The surface covered by this nanobody was mostly beta strand, edged by loops, on a bacterial DUF6917 domain-containing protein. Valines and glycines lay among charged side chains, with threonines in the loops alongside. Every structure here was modelled, and every verdict on binding came from computation rather than experiment.

The target sequence was: MSIAPDKRTVTAVFVKRLRHVRHDRGMTLIPESTRCVRAGDLHELVTTDQTGLSAGSRVDRTGFLGFVEVTRAGVIEAGDVVALPEARVGRVVGFDDCHFPNHYNIIIESTALLTGDHPSVAVEGTVRFEPEAASGRGERP

The starting nanobody was: QLQLVESGGGLVQAGGSMRLSCAASRNVSFDIMGWHRQAPGKQRELVAKILFDQTNYADSVKGRFTISRDNTKNTVYLQMNSLKVEDTAVYYCAAYGSLSNKVYWGQGTQVTVSS

Residues were numbered sequentially along each chain, without an antibody numbering scheme. All three of the nanobody's binding loops, CDR1, CDR2 and CDR3, touched the target. Each candidate carried one edit to the parent sequence, meaning the best design up to that point.

The first candidate, Phe30Ile in CDR1, ranked about level with the parent sequence. Phenylalanine had rested against the target's Val81, Glu132, Ala133 and Ala134. Isoleucine touched Glu132 and Arg137 and kept the backbone hydrogen bond to target Arg91. An aliphatic side chain could apparently stand in for the ring, but with no advantage, so Phe30 stayed.

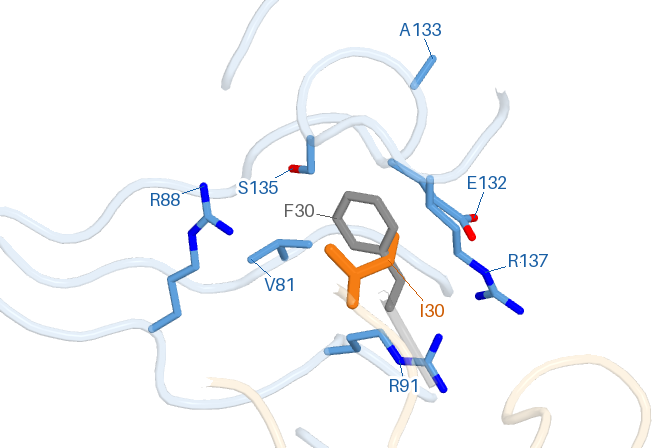
Phe30Ile is shown with the old side chain in gray, the new one in orange and target residues, including Val81, Arg91, Glu132 and Arg137, in blue. These views use one predicted model apiece and draw its polar contacts as dashes; the text follows the consensus of the predictions, so the two can differ.

With Ser100Tyr in CDR3, computed binding hardly moved. Serine had only grazed the target's Gly52 and Leu53, and the larger tyrosine found no lasting partner. Binder Ser98 also lost its hydrogen bond to target Arg91, at no evident cost. The edit was set aside.

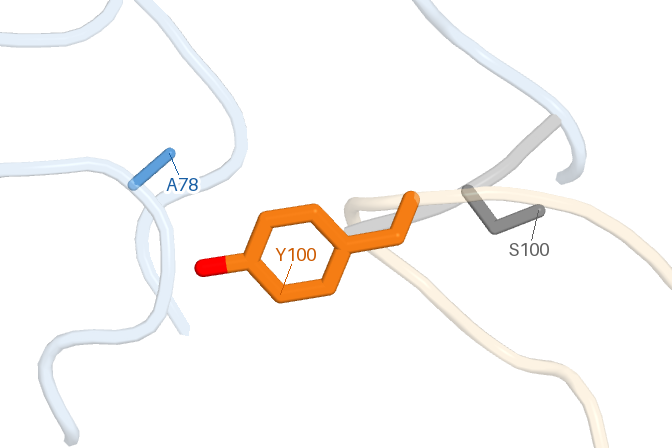
Ser100Tyr is shown near target Ala78.

Arg26Gly in CDR1 left the ranking essentially unchanged. It removed a positive charge from beside the target's Arg137, leaving a glycine that just brushed Pro141. Binder Asp31 gained a salt bridge to target Arg140, and the backbones of binder Tyr96 and Gly97 replaced Ser98 in hydrogen bonding to target Arg91. Favorable as that looked, it brought no net gain, and Arg26 remained.

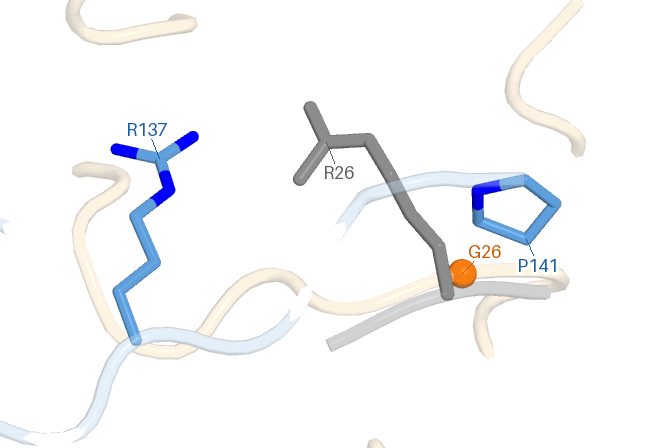
Arg26Gly is shown with target Arg137 and Pro141.

Ser29Glu, also in CDR1, was predicted to stabilize the complex. Serine had made no consistent contact, whereas glutamate formed a salt bridge with the target's Arg88. The longer side chain probably helped by reaching a partner that serine could not. Glu29 became part of the parent sequence.

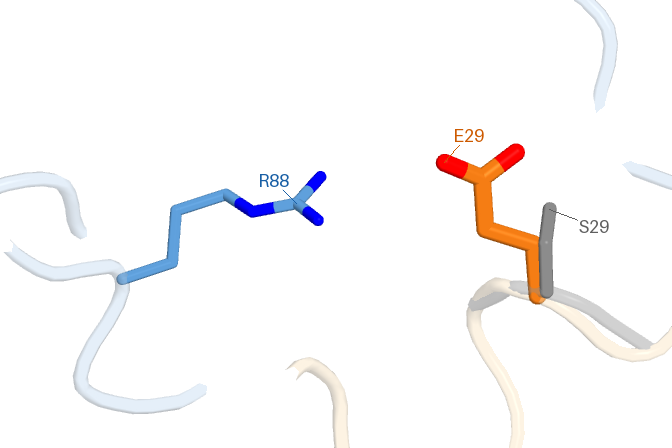
Ser29Glu is shown beside target Arg88.

Gln54Val in CDR2 sent computed binding up sharply. Glutamine had leaned on the target's Val89 and hydrogen bonded to Ser110 and to the backbones of Arg88 and Val89. Valine gave up those bonds, nestled against Val89 and Leu114, and made a backbone hydrogen bond to Thr111.

Next door, binder Asp53 now touched target Ala87 and paired backbone to backbone with Arg88. Binder Ile32 reached target Thr111, while binder Lys49 lost its bond to the backbone of target Asp49. Valine is nonpolar and favors an extended backbone, so it plausibly both suited this hydrophobic patch and helped CDR2 lie along the target's strand. Val54 was carried forward with Glu29.

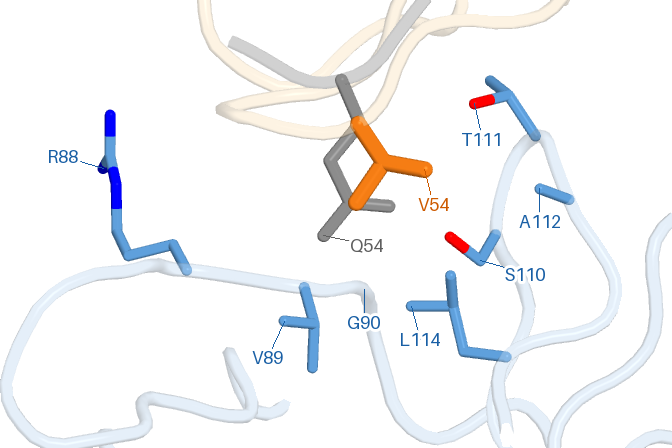
Gln54Val is shown among target residues including Arg88, Val89, Ser110, Thr111 and Leu114.

The candidate with Ile50Tyr in CDR2 ranked alongside the parent sequence. Either side chain only skimmed the target's Thr111, although binder Asn56 stopped packing against that threonine. Position 50 seemed to contribute little directly, and the edit was not kept.

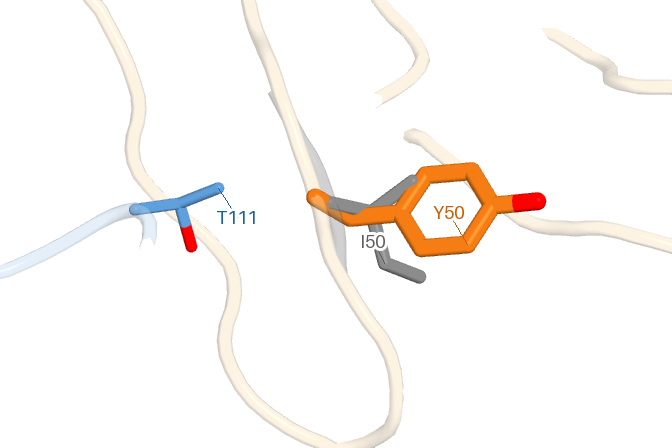
Ile50Tyr is shown next to target Thr111.

Phe30Val in CDR1 ranked lower and was dropped. In this parent sequence, the ring lay against the target's Val81, Glu132 and Arg137. Valine held only Glu132 and the backbone hydrogen bond to Arg91. Binder Asp53 also lost its contacts with target Ala87 and Arg88, though binder Lys49 regained its bond to target Asp49. Since isoleucine had been tolerated in the starting design, valine may simply have been too small.

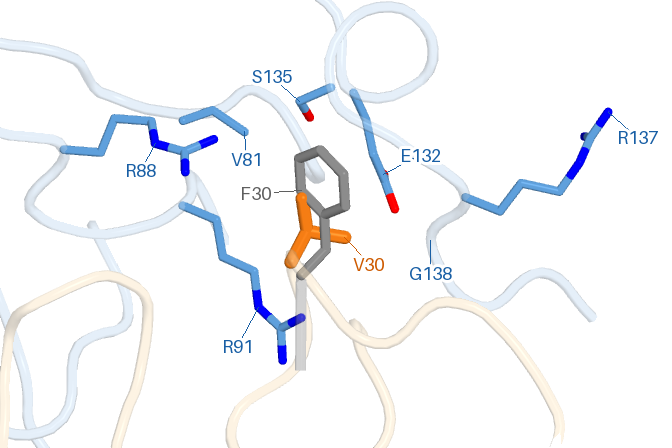
Phe30Val is shown with target residues including Val81, Arg91, Glu132 and Arg137.

Phe30Tyr made no appreciable difference to computed binding. Tyrosine preserved the packing against the target's Val81, Glu132 and Arg137 and the backbone bond to Arg91, although binder Phe52 slipped away from target Arg91. The site appeared to have room for a hydroxyl but no use for it, so phenylalanine was retained.

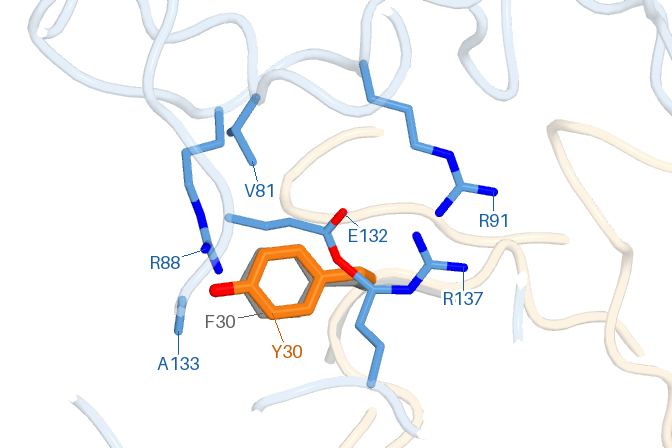
Phe30Tyr is shown amid target residues including Val81, Glu132 and Arg137.

Phe30Asp was predicted to destabilize the complex severely. Aspartate kept the backbone bond to the target's Arg91 and even made a salt bridge with Arg88, but it surrendered the ring's packing and put a negative charge near Glu132. The lost packing and the repulsion probably outweighed the new ion pair, and the edit was rejected.

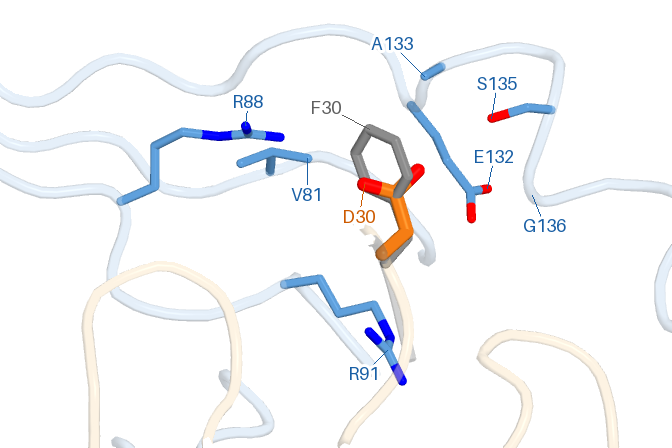
Phe30Asp is shown with target residues including Val81, Arg88, Arg91 and Glu132.

Computed binding went down steeply with Phe52Tyr in CDR2. Phenylalanine had lain across the target's Val81, Arg88, Gly90 and Arg91, and tyrosine kept all but Arg91. That loss alone was a poor explanation, because the same contact had vanished harmlessly with Phe30Tyr. A glycine lets a ring approach the backbone closely, so perhaps this snug site could not accommodate a polar hydroxyl. Phe52 stayed.

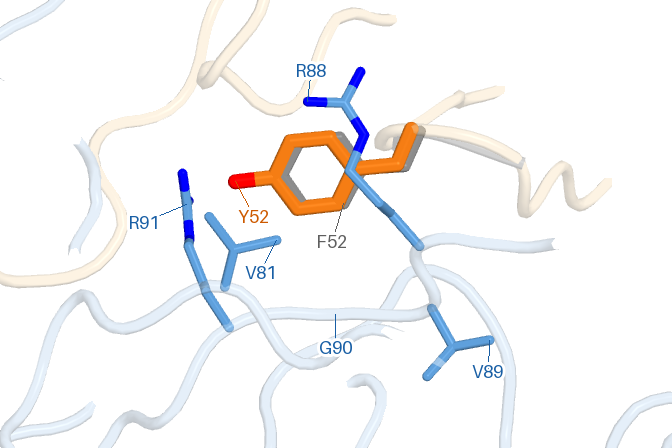
Phe52Tyr is shown against target Val81, Arg88, Val89, Gly90 and Arg91.

Phe52Trp ranked far below the parent sequence. Tryptophan still touched the target's Val81, Arg88 and Gly90 but missed Arg91. The disturbance also spread: binder Glu29 lost its salt bridge to target Arg88, and binder Ile32 and Asp53 came away from target Thr111 and Ala87, respectively. Both larger rings had now fared badly, suggesting a site closely fitted to phenylalanine, and this candidate was discarded.

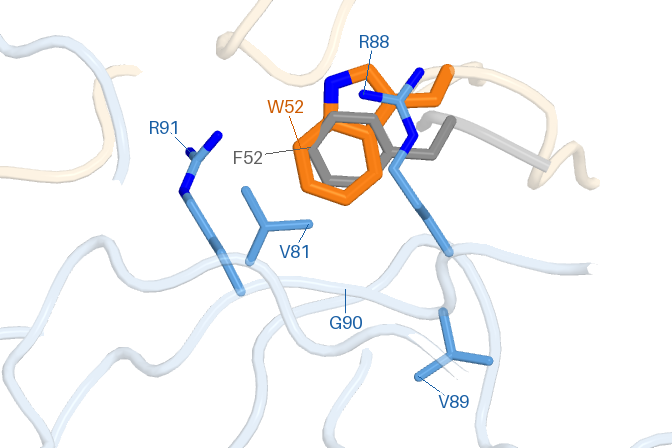
Phe52Trp is shown with target Val81 and the stretch from Arg88 to Arg91.

Glu29Tyr in CDR1 held computed binding about steady. A hydrogen bond to the target's Arg88 replaced the salt bridge to the same residue. This suggested that reaching the arginine with a polar group mattered more than carrying a negative charge. The parent sequence kept Glu29.

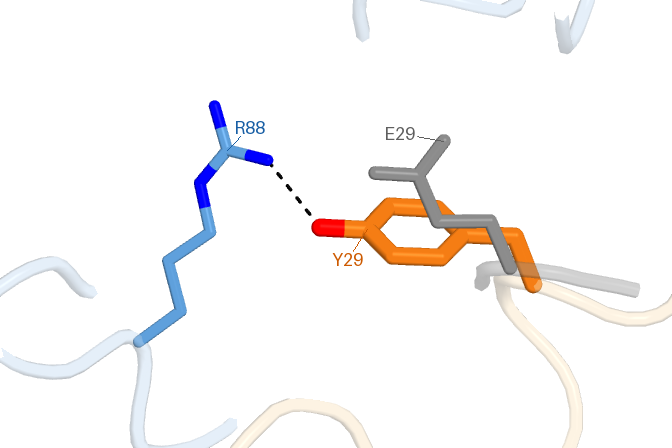
Glu29Tyr is shown beside target Arg88.

The Phe30Arg candidate ranked much lower and was not adopted. Arginine retained the backbone bond to the target's Arg91 and contact with Glu132, but brought its positive charge close to Arg88. Binder Ile32 also lost touch with target Thr111, as did binder Phe52 with target Arg91. With both an acidic and a basic target residue nearby, position 30 seemed to offer either charge an unfavorable neighbor.

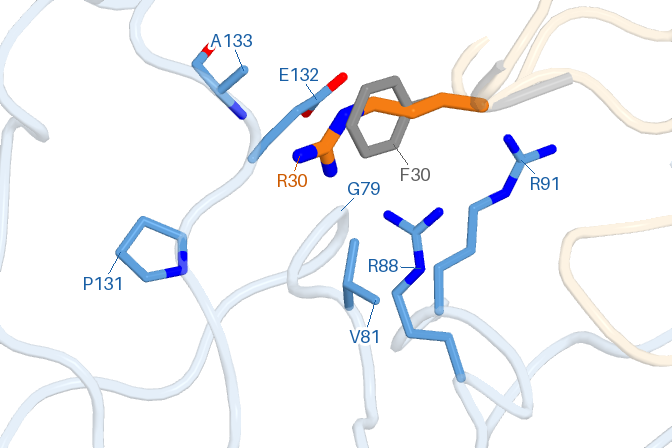
Phe30Arg is shown among target residues including Val81, Arg88, Arg91 and Glu132.

Phe30Leu was predicted to leave the complex about as stable as before, and the parent sequence stood. Leucine kept the backbone bond and settled against the target's Arg91 and Arg137, leaving Val81 and Glu132. Binder Arg26 came near the like charge of target Arg137, and binder Lys49 regained its bond to target Asp49. Binder Asp53 lost the same contacts as with Phe30Val, so those losses alone were unlikely to explain valine's lower rank. Sufficient uncharged bulk better fitted the whole pattern at position 30.

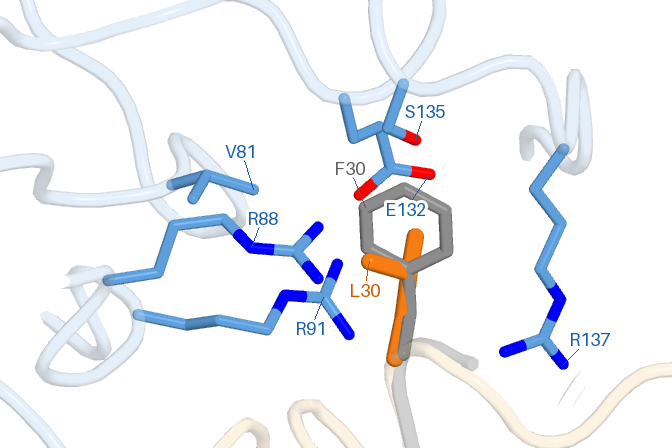
Phe30Leu is shown with target residues including Val81, Arg91, Glu132 and Arg137.

Gly97Arg in CDR3 ranked higher and joined the parent sequence. Neither glycine nor arginine made a persistent contact with the target. Nearby, binder Leu99 gained packing against target Gly79, while binder Ser98 lost its hydrogen bond to target Arg91. Replacing a flexible glycine may have steadied the loop, but the contacts did not clearly explain the gain.

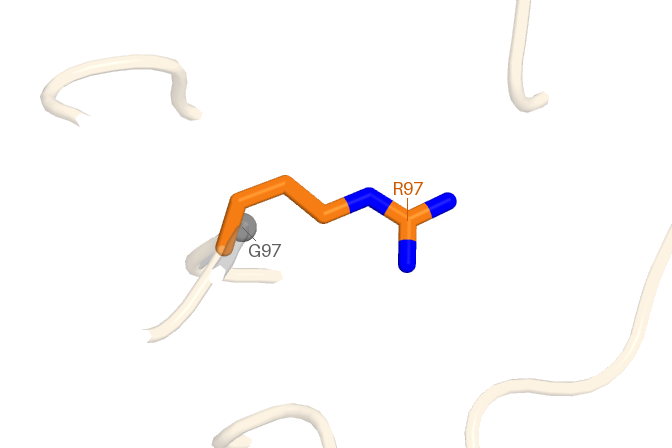
Gly97Arg is shown with no target residue close enough to be drawn.

Phe52Tyr, tried this time with Arg97 in place, was again predicted to destabilize the complex greatly. Tyrosine stayed against the target's Val81, Arg88 and Gly90 and exchanged its packing against Arg91 for a hydrogen bond. Binder Ser98 also bonded to that arginine and binder Glu29 packed against target Arg88, while binder Leu99 left target Gly79. The added hydrogen bonds did not rescue the edit, consistent with a site that preferred a plain phenyl ring, and Phe52 was kept.

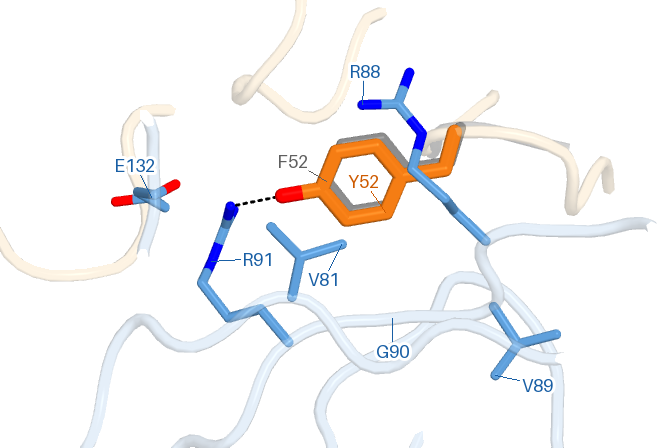
Phe52Tyr is shown with target residues including Val81, Arg88, Gly90, Arg91 and Glu132.

The best design overall combined Ser29Glu, Gln54Val and Gly97Arg. It ranked far higher than the starting nanobody, and its interface was predicted with confidence.

Its sequence was: QLQLVESGGGLVQAGGSMRLSCAASRNVEFDIMGWHRQAPGKQRELVAKILFDVTNYADSVKGRFTISRDNTKNTVYLQMNSLKVEDTAVYYCAAYRSLSNKVYWGQGTQVTVSS

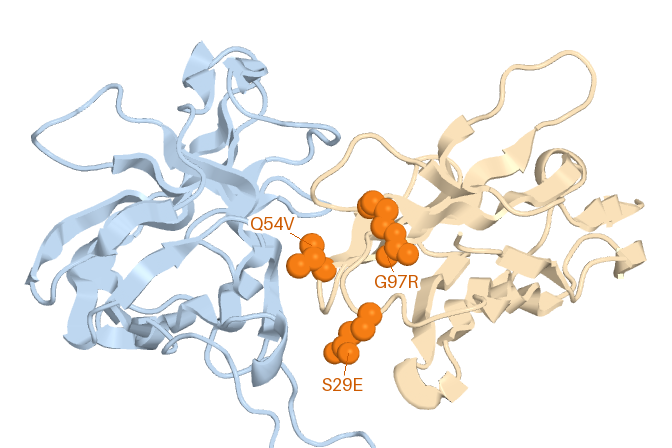
The whole final complex is shown with the target in pale blue, the binder in pale orange and the side chains that differ from the start as orange spheres.

What the predictions favored against this target was, above all, a close nonpolar fit along its strand from Ala87 to Arg91. In CDR2, that meant phenylalanine at binder position 52, over target Val81 and Gly90, and a compact hydrophobic valine at 54, against target Val89 and Leu114. Around them, binder Asp53 paired with the backbone of target Arg88, and binder Ile32, Lys49 and Asn56 gathered at target Thr111.

In CDR1, the predictions favored a sizeable uncharged side chain at position 30, where isoleucine, leucine and tyrosine each roughly matched phenylalanine. Position 29 did best with a polar group able to reach target Arg88, whether from glutamate or tyrosine. In CDR3, arginine was preferred to glycine at 97, possibly for an indirect effect on the loop that laid binder Leu99 against target Ala78, Gly79 and Val93.

The choices to avoid, according to the predictions, were a larger ring at binder position 52 and, at position 30, either charge or a side chain as small as valine. Extra bulk at the marginal positions 50 and 100 earned nothing, and a new salt bridge or hydrogen bond did not make up for disturbing the nonpolar fit at 30 or 52.